Designing a Nanobody Against a Lysobacter STAS/SEC14 Domain-Containing Protein

Target, a STAS/SEC14 domain-containing protein from Lysobacter (possibly one domain of it): MEVTMQTDVRIAGDTLILRIEGHATLADARAAAFDAVMLCRDRGLRRLLLDFLDAAVEPPPFYVQRIDIVQEWAEAAPDGFSLALAAPEALLRPDRAGLYVASRLGLDAHAFTDRVEADRWLRQVRPEETPHERRPAP

Starting nanobody, numbered sequentially along the chain: QVQLVESGGGLVQAGGSLRLSCVVSGSAISEANFGWYRQAPGKQRELVAAIFSVGATFYVDSVKGRFTISKDNAKKTVYLQMNSLKPEDTADYFCNLIGGRYSIDSVWGQGTQVTVSS

All structures and binding outcomes here are computed predictions, and none has been measured.

The first candidate carries G99A and is predicted to bind the target much less readily. The binder's Gly99, in CDR3, only grazes target Asp35 and Met38, and with alanine there is no reliable bound arrangement. Glycine may be needed because it leaves room or allows an unusual backbone turn.

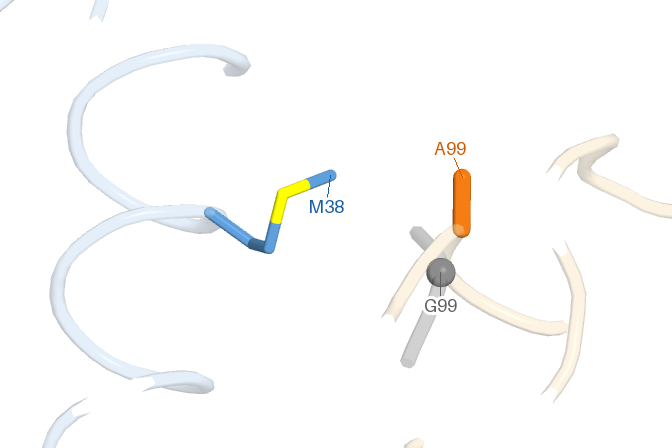
G99A beside target Met38, with the old side chain gray, the new one orange and target residues blue. These views use one predicted model apiece and draw its polar contacts as dashes; the text counts only contacts that most of the models share.

For F52N+G100I, the prediction is much worse. In the parent, the best design so far, Phe52 of CDR2 rests on target Val9, Asp35, Ala36 and Leu39, while Gly100 brushes target Phe34 and Met38. The candidate has no convincing placement. Asparagine seems a poor substitute on a largely nonpolar patch, but either edit could be responsible.

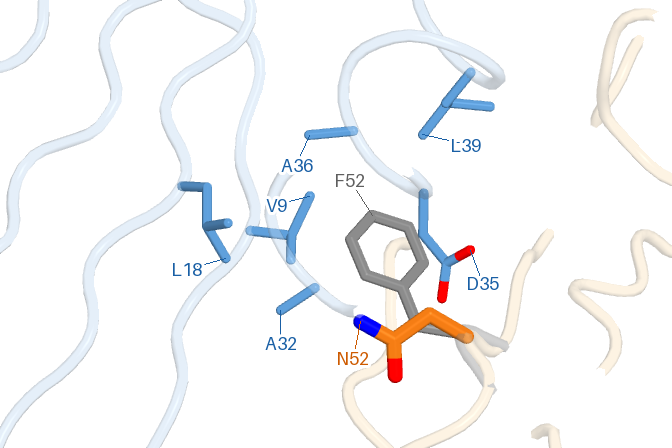
F52N, overlaid on the parent's pose, with target Val9, Ala36 and Leu39.

After G99D, modelled binding falls far below the parent's, and again no dependable complex forms. Aspartate brings a negative charge near target Asp35, but since neutral alanine also fails, losing glycine is the simpler explanation.

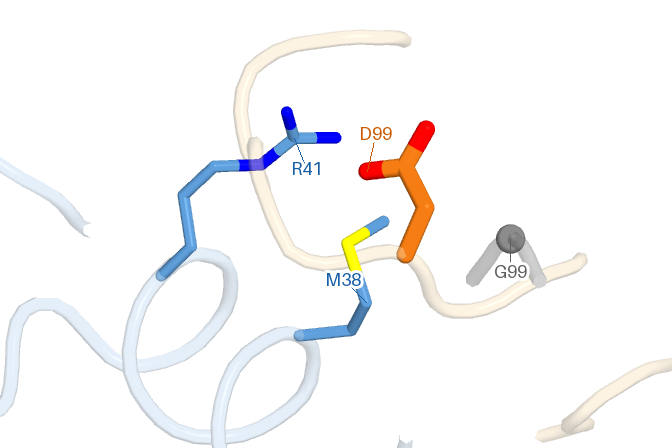
G99D, overlaid on the parent's pose, with target Met38 and Arg41.

With F58Y, the binder is expected to bind more readily. Tyr58 in CDR2 lies against the same target strand as phenylalanine did, at Val9, Arg10 and Ile11, and the binder's Ile104 gains contact with target Arg41. The ring presumably preserves the packing, though the contacts show no clear role for the added hydroxyl. This candidate becomes the parent.

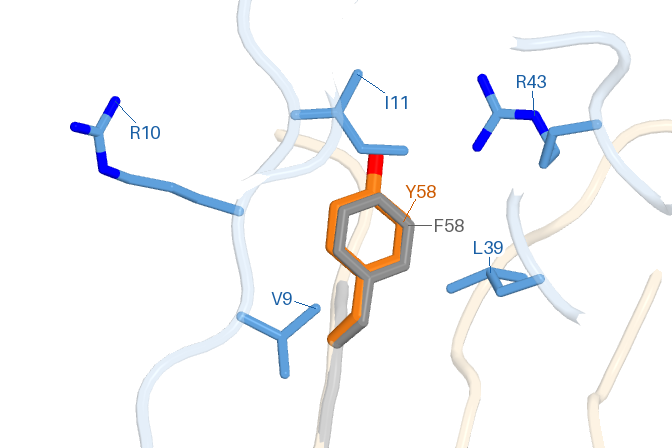
F58Y with target Val9, Arg10 and Ile11.

The forecast for G100P is much worse. The binder's Gly100 hardly touches target Phe34, yet proline leaves the complex without a credible pose. Its ring restricts the backbone and may force CDR3 out of shape.

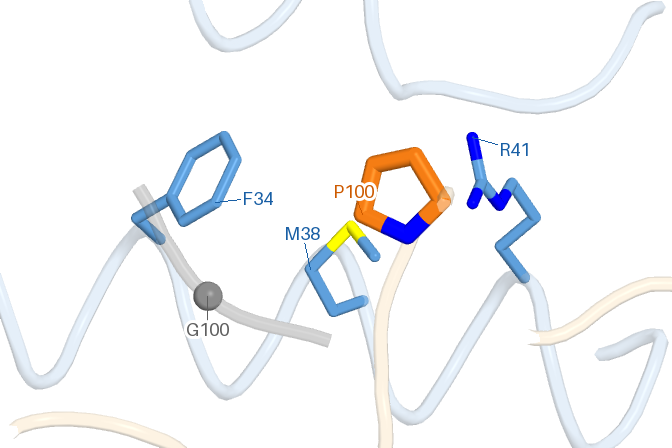
G100P, overlaid on the parent's pose, with target Phe34, Met38 and Arg41.

F52W moves predicted binding sharply downward. The packing of the binder's Phe52 on target Val9, Asp35, Ala36 and Leu39 gives way to an uncertain placement. Tryptophan is aromatic too, but its double ring may be too large for this site.

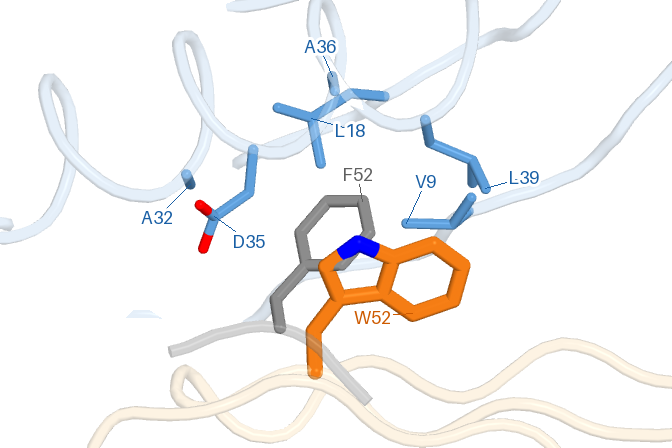
F52W with target Val9, Ala36 and Leu39.

Carrying Y58W+R101Y, the binder is predicted to bind far less readily. Trp58 keeps target Val9 and Ile11 and trades Arg10 for Leu39 and Arg43. In CDR3, Arg101 had packed on target Phe34 and formed a salt bridge with Glu72, despite the like charge of target Arg30 nearby; Tyr101 merely skims Phe34. The binder's Ile104 also loses target Met38 and Arg41. A loosened CDR3 is a plausible cause, although the two edits cannot be separated.

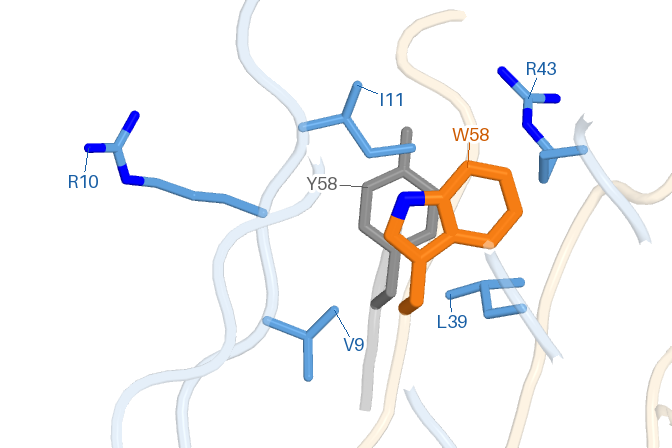
Y58W with target Val9, Arg10, Ile11, Leu39 and Arg43.

Y58N comes out much worse in the prediction, with no trustworthy pose. Asparagine is polar like the tyrosine hydroxyl, but probably lacks the surface to cover target Val9, Arg10 and Ile11 as the ring does.

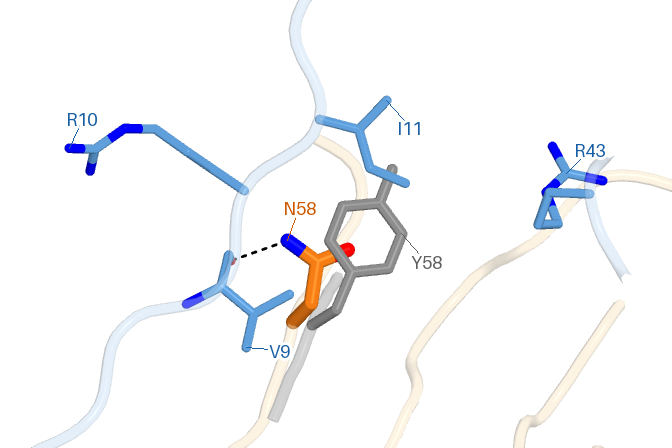
Y58N with target Val9, Arg10, Ile11 and Arg43.

With V54F, modelled binding drops steeply and no well-defined complex remains. The binder's Val54, in CDR2, sits against target Met5, Asp28 and Ala32. A phenyl ring likely crowds a spot that suits a compact side chain.

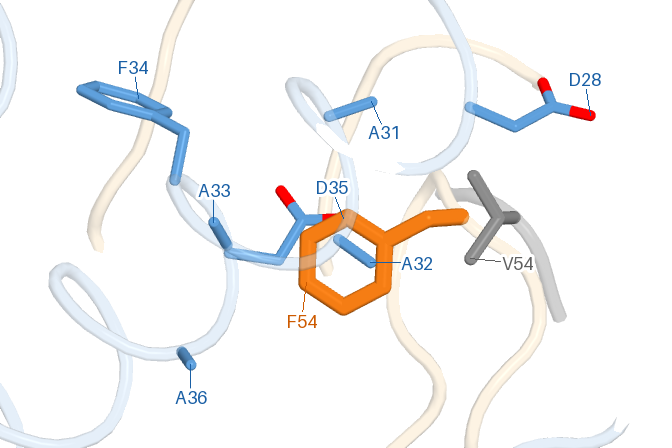
V54F, overlaid on the parent's pose, with target Asp28, Ala31 and Ala32.

The A28N candidate is expected to bind about as before. Neither alanine nor asparagine at this CDR1 position makes a lasting contact with the target, which probably explains the indifference. The parent keeps Ala28.

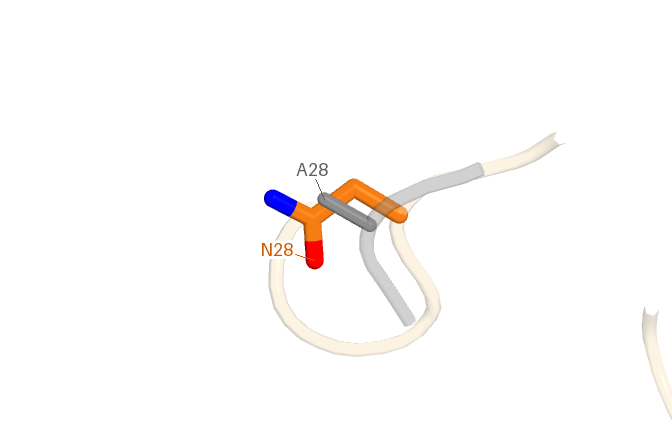
A28N, with no target residue close enough to draw.

For F52I, the computed verdict is much worse, and the binder finds no reliable position. Isoleucine is hydrophobic, but its branched shape may not span target Val9, Asp35, Ala36 and Leu39 as the flat ring does.

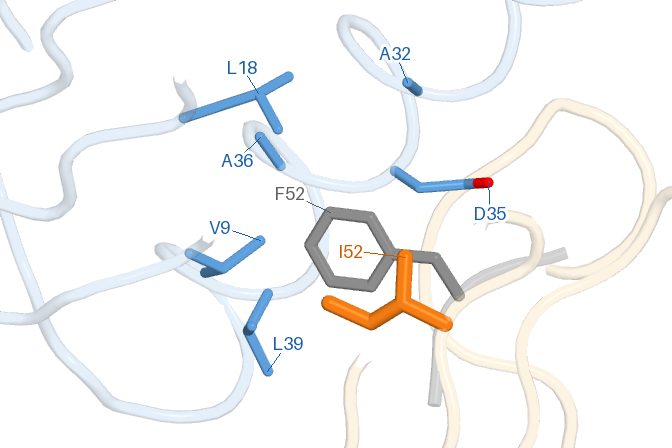
F52I with target Val9, Ala36 and Leu39.

F52K sends predicted binding far below the parent's, also without a convincing pose. Lysine could in principle pair with target Asp35, but would bring charge into the mostly nonpolar patch that the binder's Phe52 covers. The substitutions here together suggest a need for phenylalanine's particular size and shape.

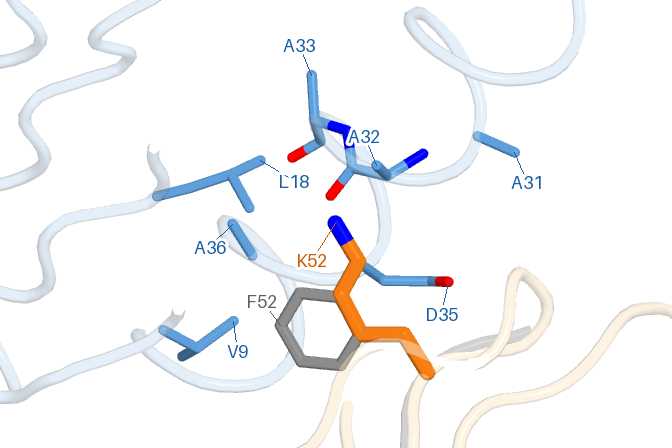
F52K, overlaid on the parent's pose, with target Val9, Asp35 and Ala36.

When G99A is made in the Tyr58 parent, the binder is again predicted to bind much less readily. Its Gly99 only brushes target Met38, yet one added methyl group leaves no dependable complex. A residue can evidently matter while making very little contact.

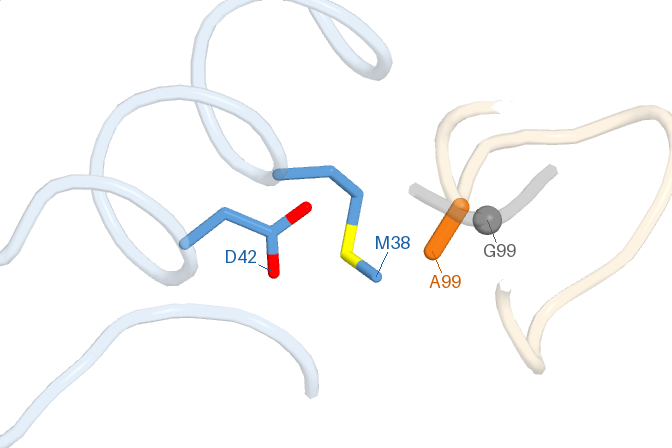
G99A with target Met38 and Asp42.

The prediction for G100S+I104L is better. The binder's Ser100 lightly touches target Met38 as well as Phe34, which glycine already grazed. Ile104 had packed on target Met38 and Arg41, with a backbone hydrogen bond to Arg41; Leu104 lacks that bond and packs on Met38 and Ala76. Leucine may fit better between these nonpolar helical residues, but neither edit is tested alone. Both pass into the new parent.

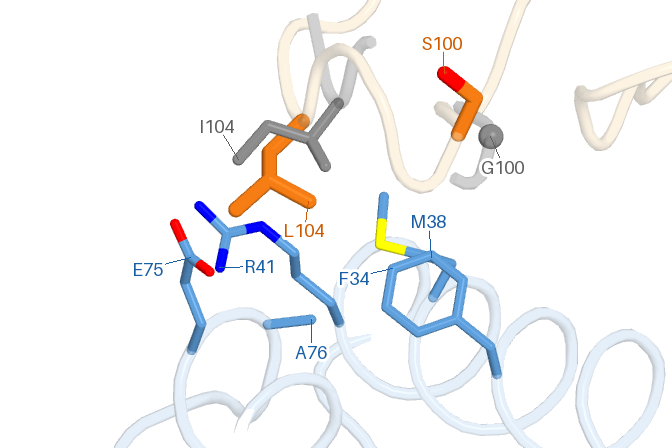
G100S+I104L with target Phe34, Met38, Arg41 and Ala76.

After R101H+L104Q, modelled binding moves downward. The binder's His101 still packs on target Phe34 and avoids the like-charge approach to Arg30. Gln104 keeps target Ala76 and gains a hydrogen bond to Arg41, but gives up Met38. The lost nonpolar packing may outweigh these apparent gains, though the histidine could also be at fault.

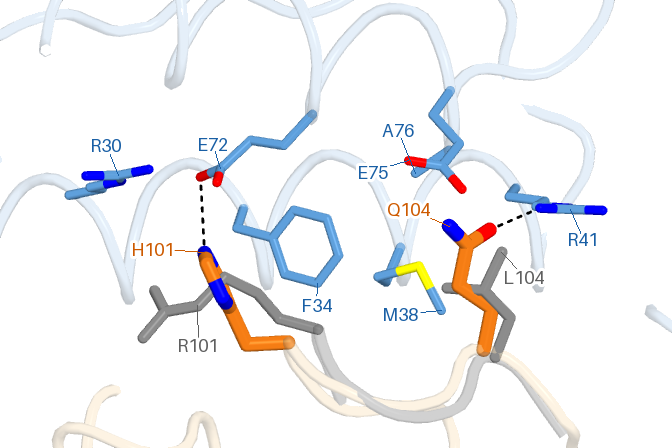
R101H+L104Q with target Arg30, Phe34, Met38, Arg41 and Ala76.

With N33L, the binder is expected to bind more readily. Asn33 in CDR1 had packed on target Asp35 and hydrogen-bonded to its backbone. Leu33 gives up the bond but covers target Asp35, Met38 and Leu39. Elsewhere, the binder's Phe52 gains target Ala32, while its Ile98 loses target Met38. Burying the nonpolar face of this helix appears to be worth more than the hydrogen bond. This candidate becomes the parent.

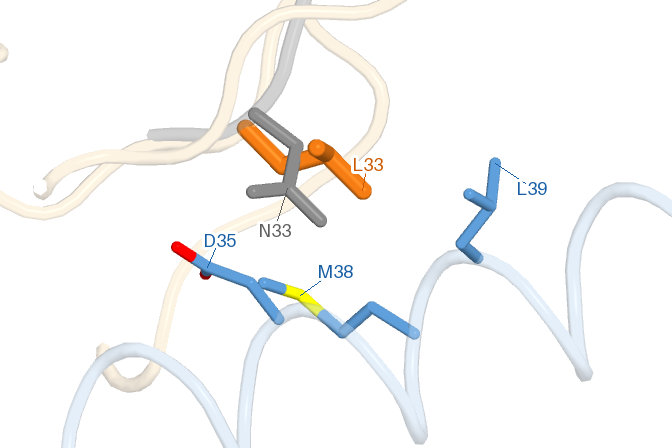
N33L with target Asp35, Met38 and Leu39.

Y58R+N96L is much worse by prediction and yields no credible bound arrangement. In the parent, Tyr58 lies on target Val9, Arg10 and Ile11, and Asn96 of CDR3 barely reaches target Asp42. Arginine removes the ring and brings positive charge near target Arg10, while leucine puts a nonpolar group near an acid. Either could do the harm.

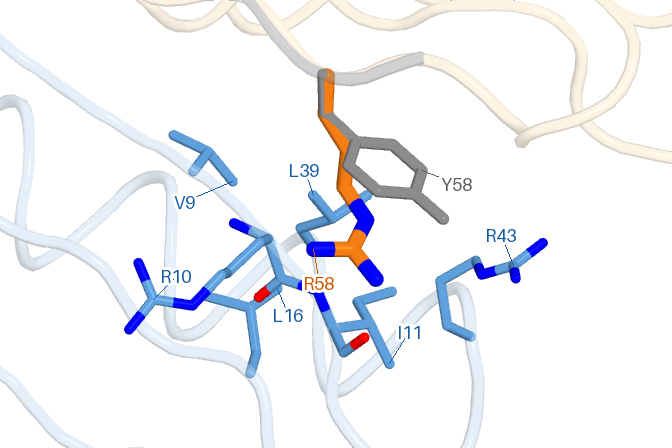
Y58R, overlaid on the parent's pose, with target Val9, Arg10, Ile11 and Arg43.

I98R shifts predicted binding downward. The binder's Ile98, in CDR3, packs on target Asp42; Arg98 keeps that contact and adds a salt bridge, and the binder's Tyr58 gains a hydrogen bond to target Arg43. These contacts do not explain the decline. One possibility is that the new pairing fails to repay the cost of stripping water from the charges. Ile98 stays.

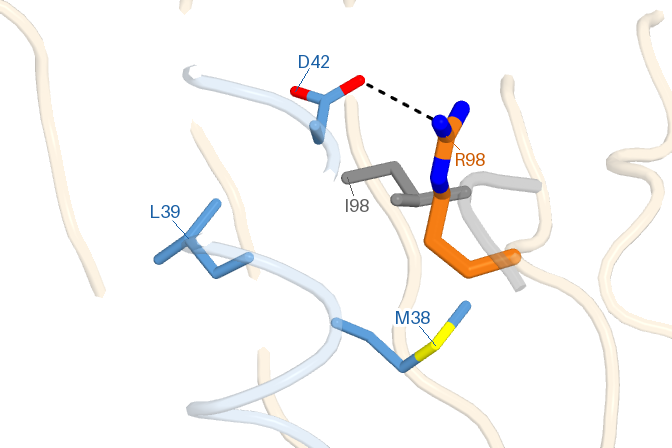
I98R with target Met38, Leu39 and Asp42.

The best design overall is the N33L candidate, which carries N33L+F58Y+G100S+I104L. It has a confidently modelled interface and is predicted to bind far better than the starting nanobody.

Final sequence: QVQLVESGGGLVQAGGSLRLSCVVSGSAISEALFGWYRQAPGKQRELVAAIFSVGATYYVDSVKGRFTISKDNAKKTVYLQMNSLKPEDTADYFCNLIGSRYSLDSVWGQGTQVTVSS

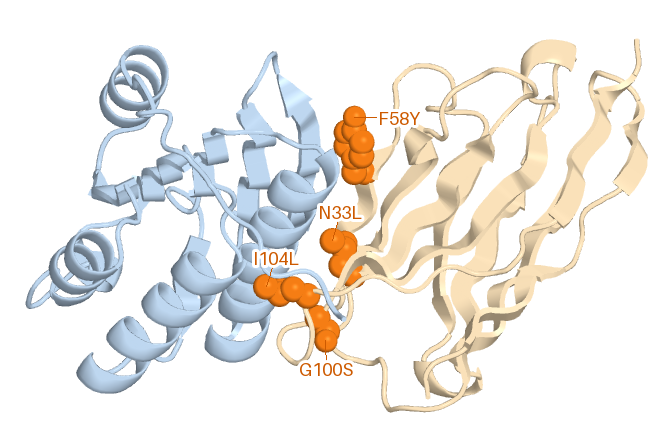
The final complex, with the target pale blue, the binder pale orange and the changed side chains as orange spheres.

The predictions favor a binder that covers the target's helical surface around Asp35, Met38 and Leu39, and the neighboring strand, with closely fitted nonpolar side chains. That means leucine at binder position 33, phenylalanine at 52, a compact valine at 54, and a single aromatic ring at 58, preferably tyrosine, against target Val9, Arg10 and Ile11. In CDR3 they favor isoleucine at 98, glycine at 99, and serine at 100 together with leucine at 104, which rests on target Met38, Arg41 and Ala76.

Polar contacts accompany this packing in the final model. The binder's Ser53 and Tyr37 hydrogen-bond to target Asp35 and Asp42, respectively, and its Arg101 packs on target Phe34 and pairs with Glu72. None of these three is tested on its own, so their individual worth is uncertain.

The predictions disfavor replacing the binder's Phe52 or Gly99, enlarging Val54, removing the ring at 58 and placing proline at 100. They also caution against judging an edit by its polar contacts, since the candidates that add a salt bridge at 98 or a side-chain hydrogen bond at 104 fare worse, while the one that trades the hydrogen bond at 33 for broader packing fares better.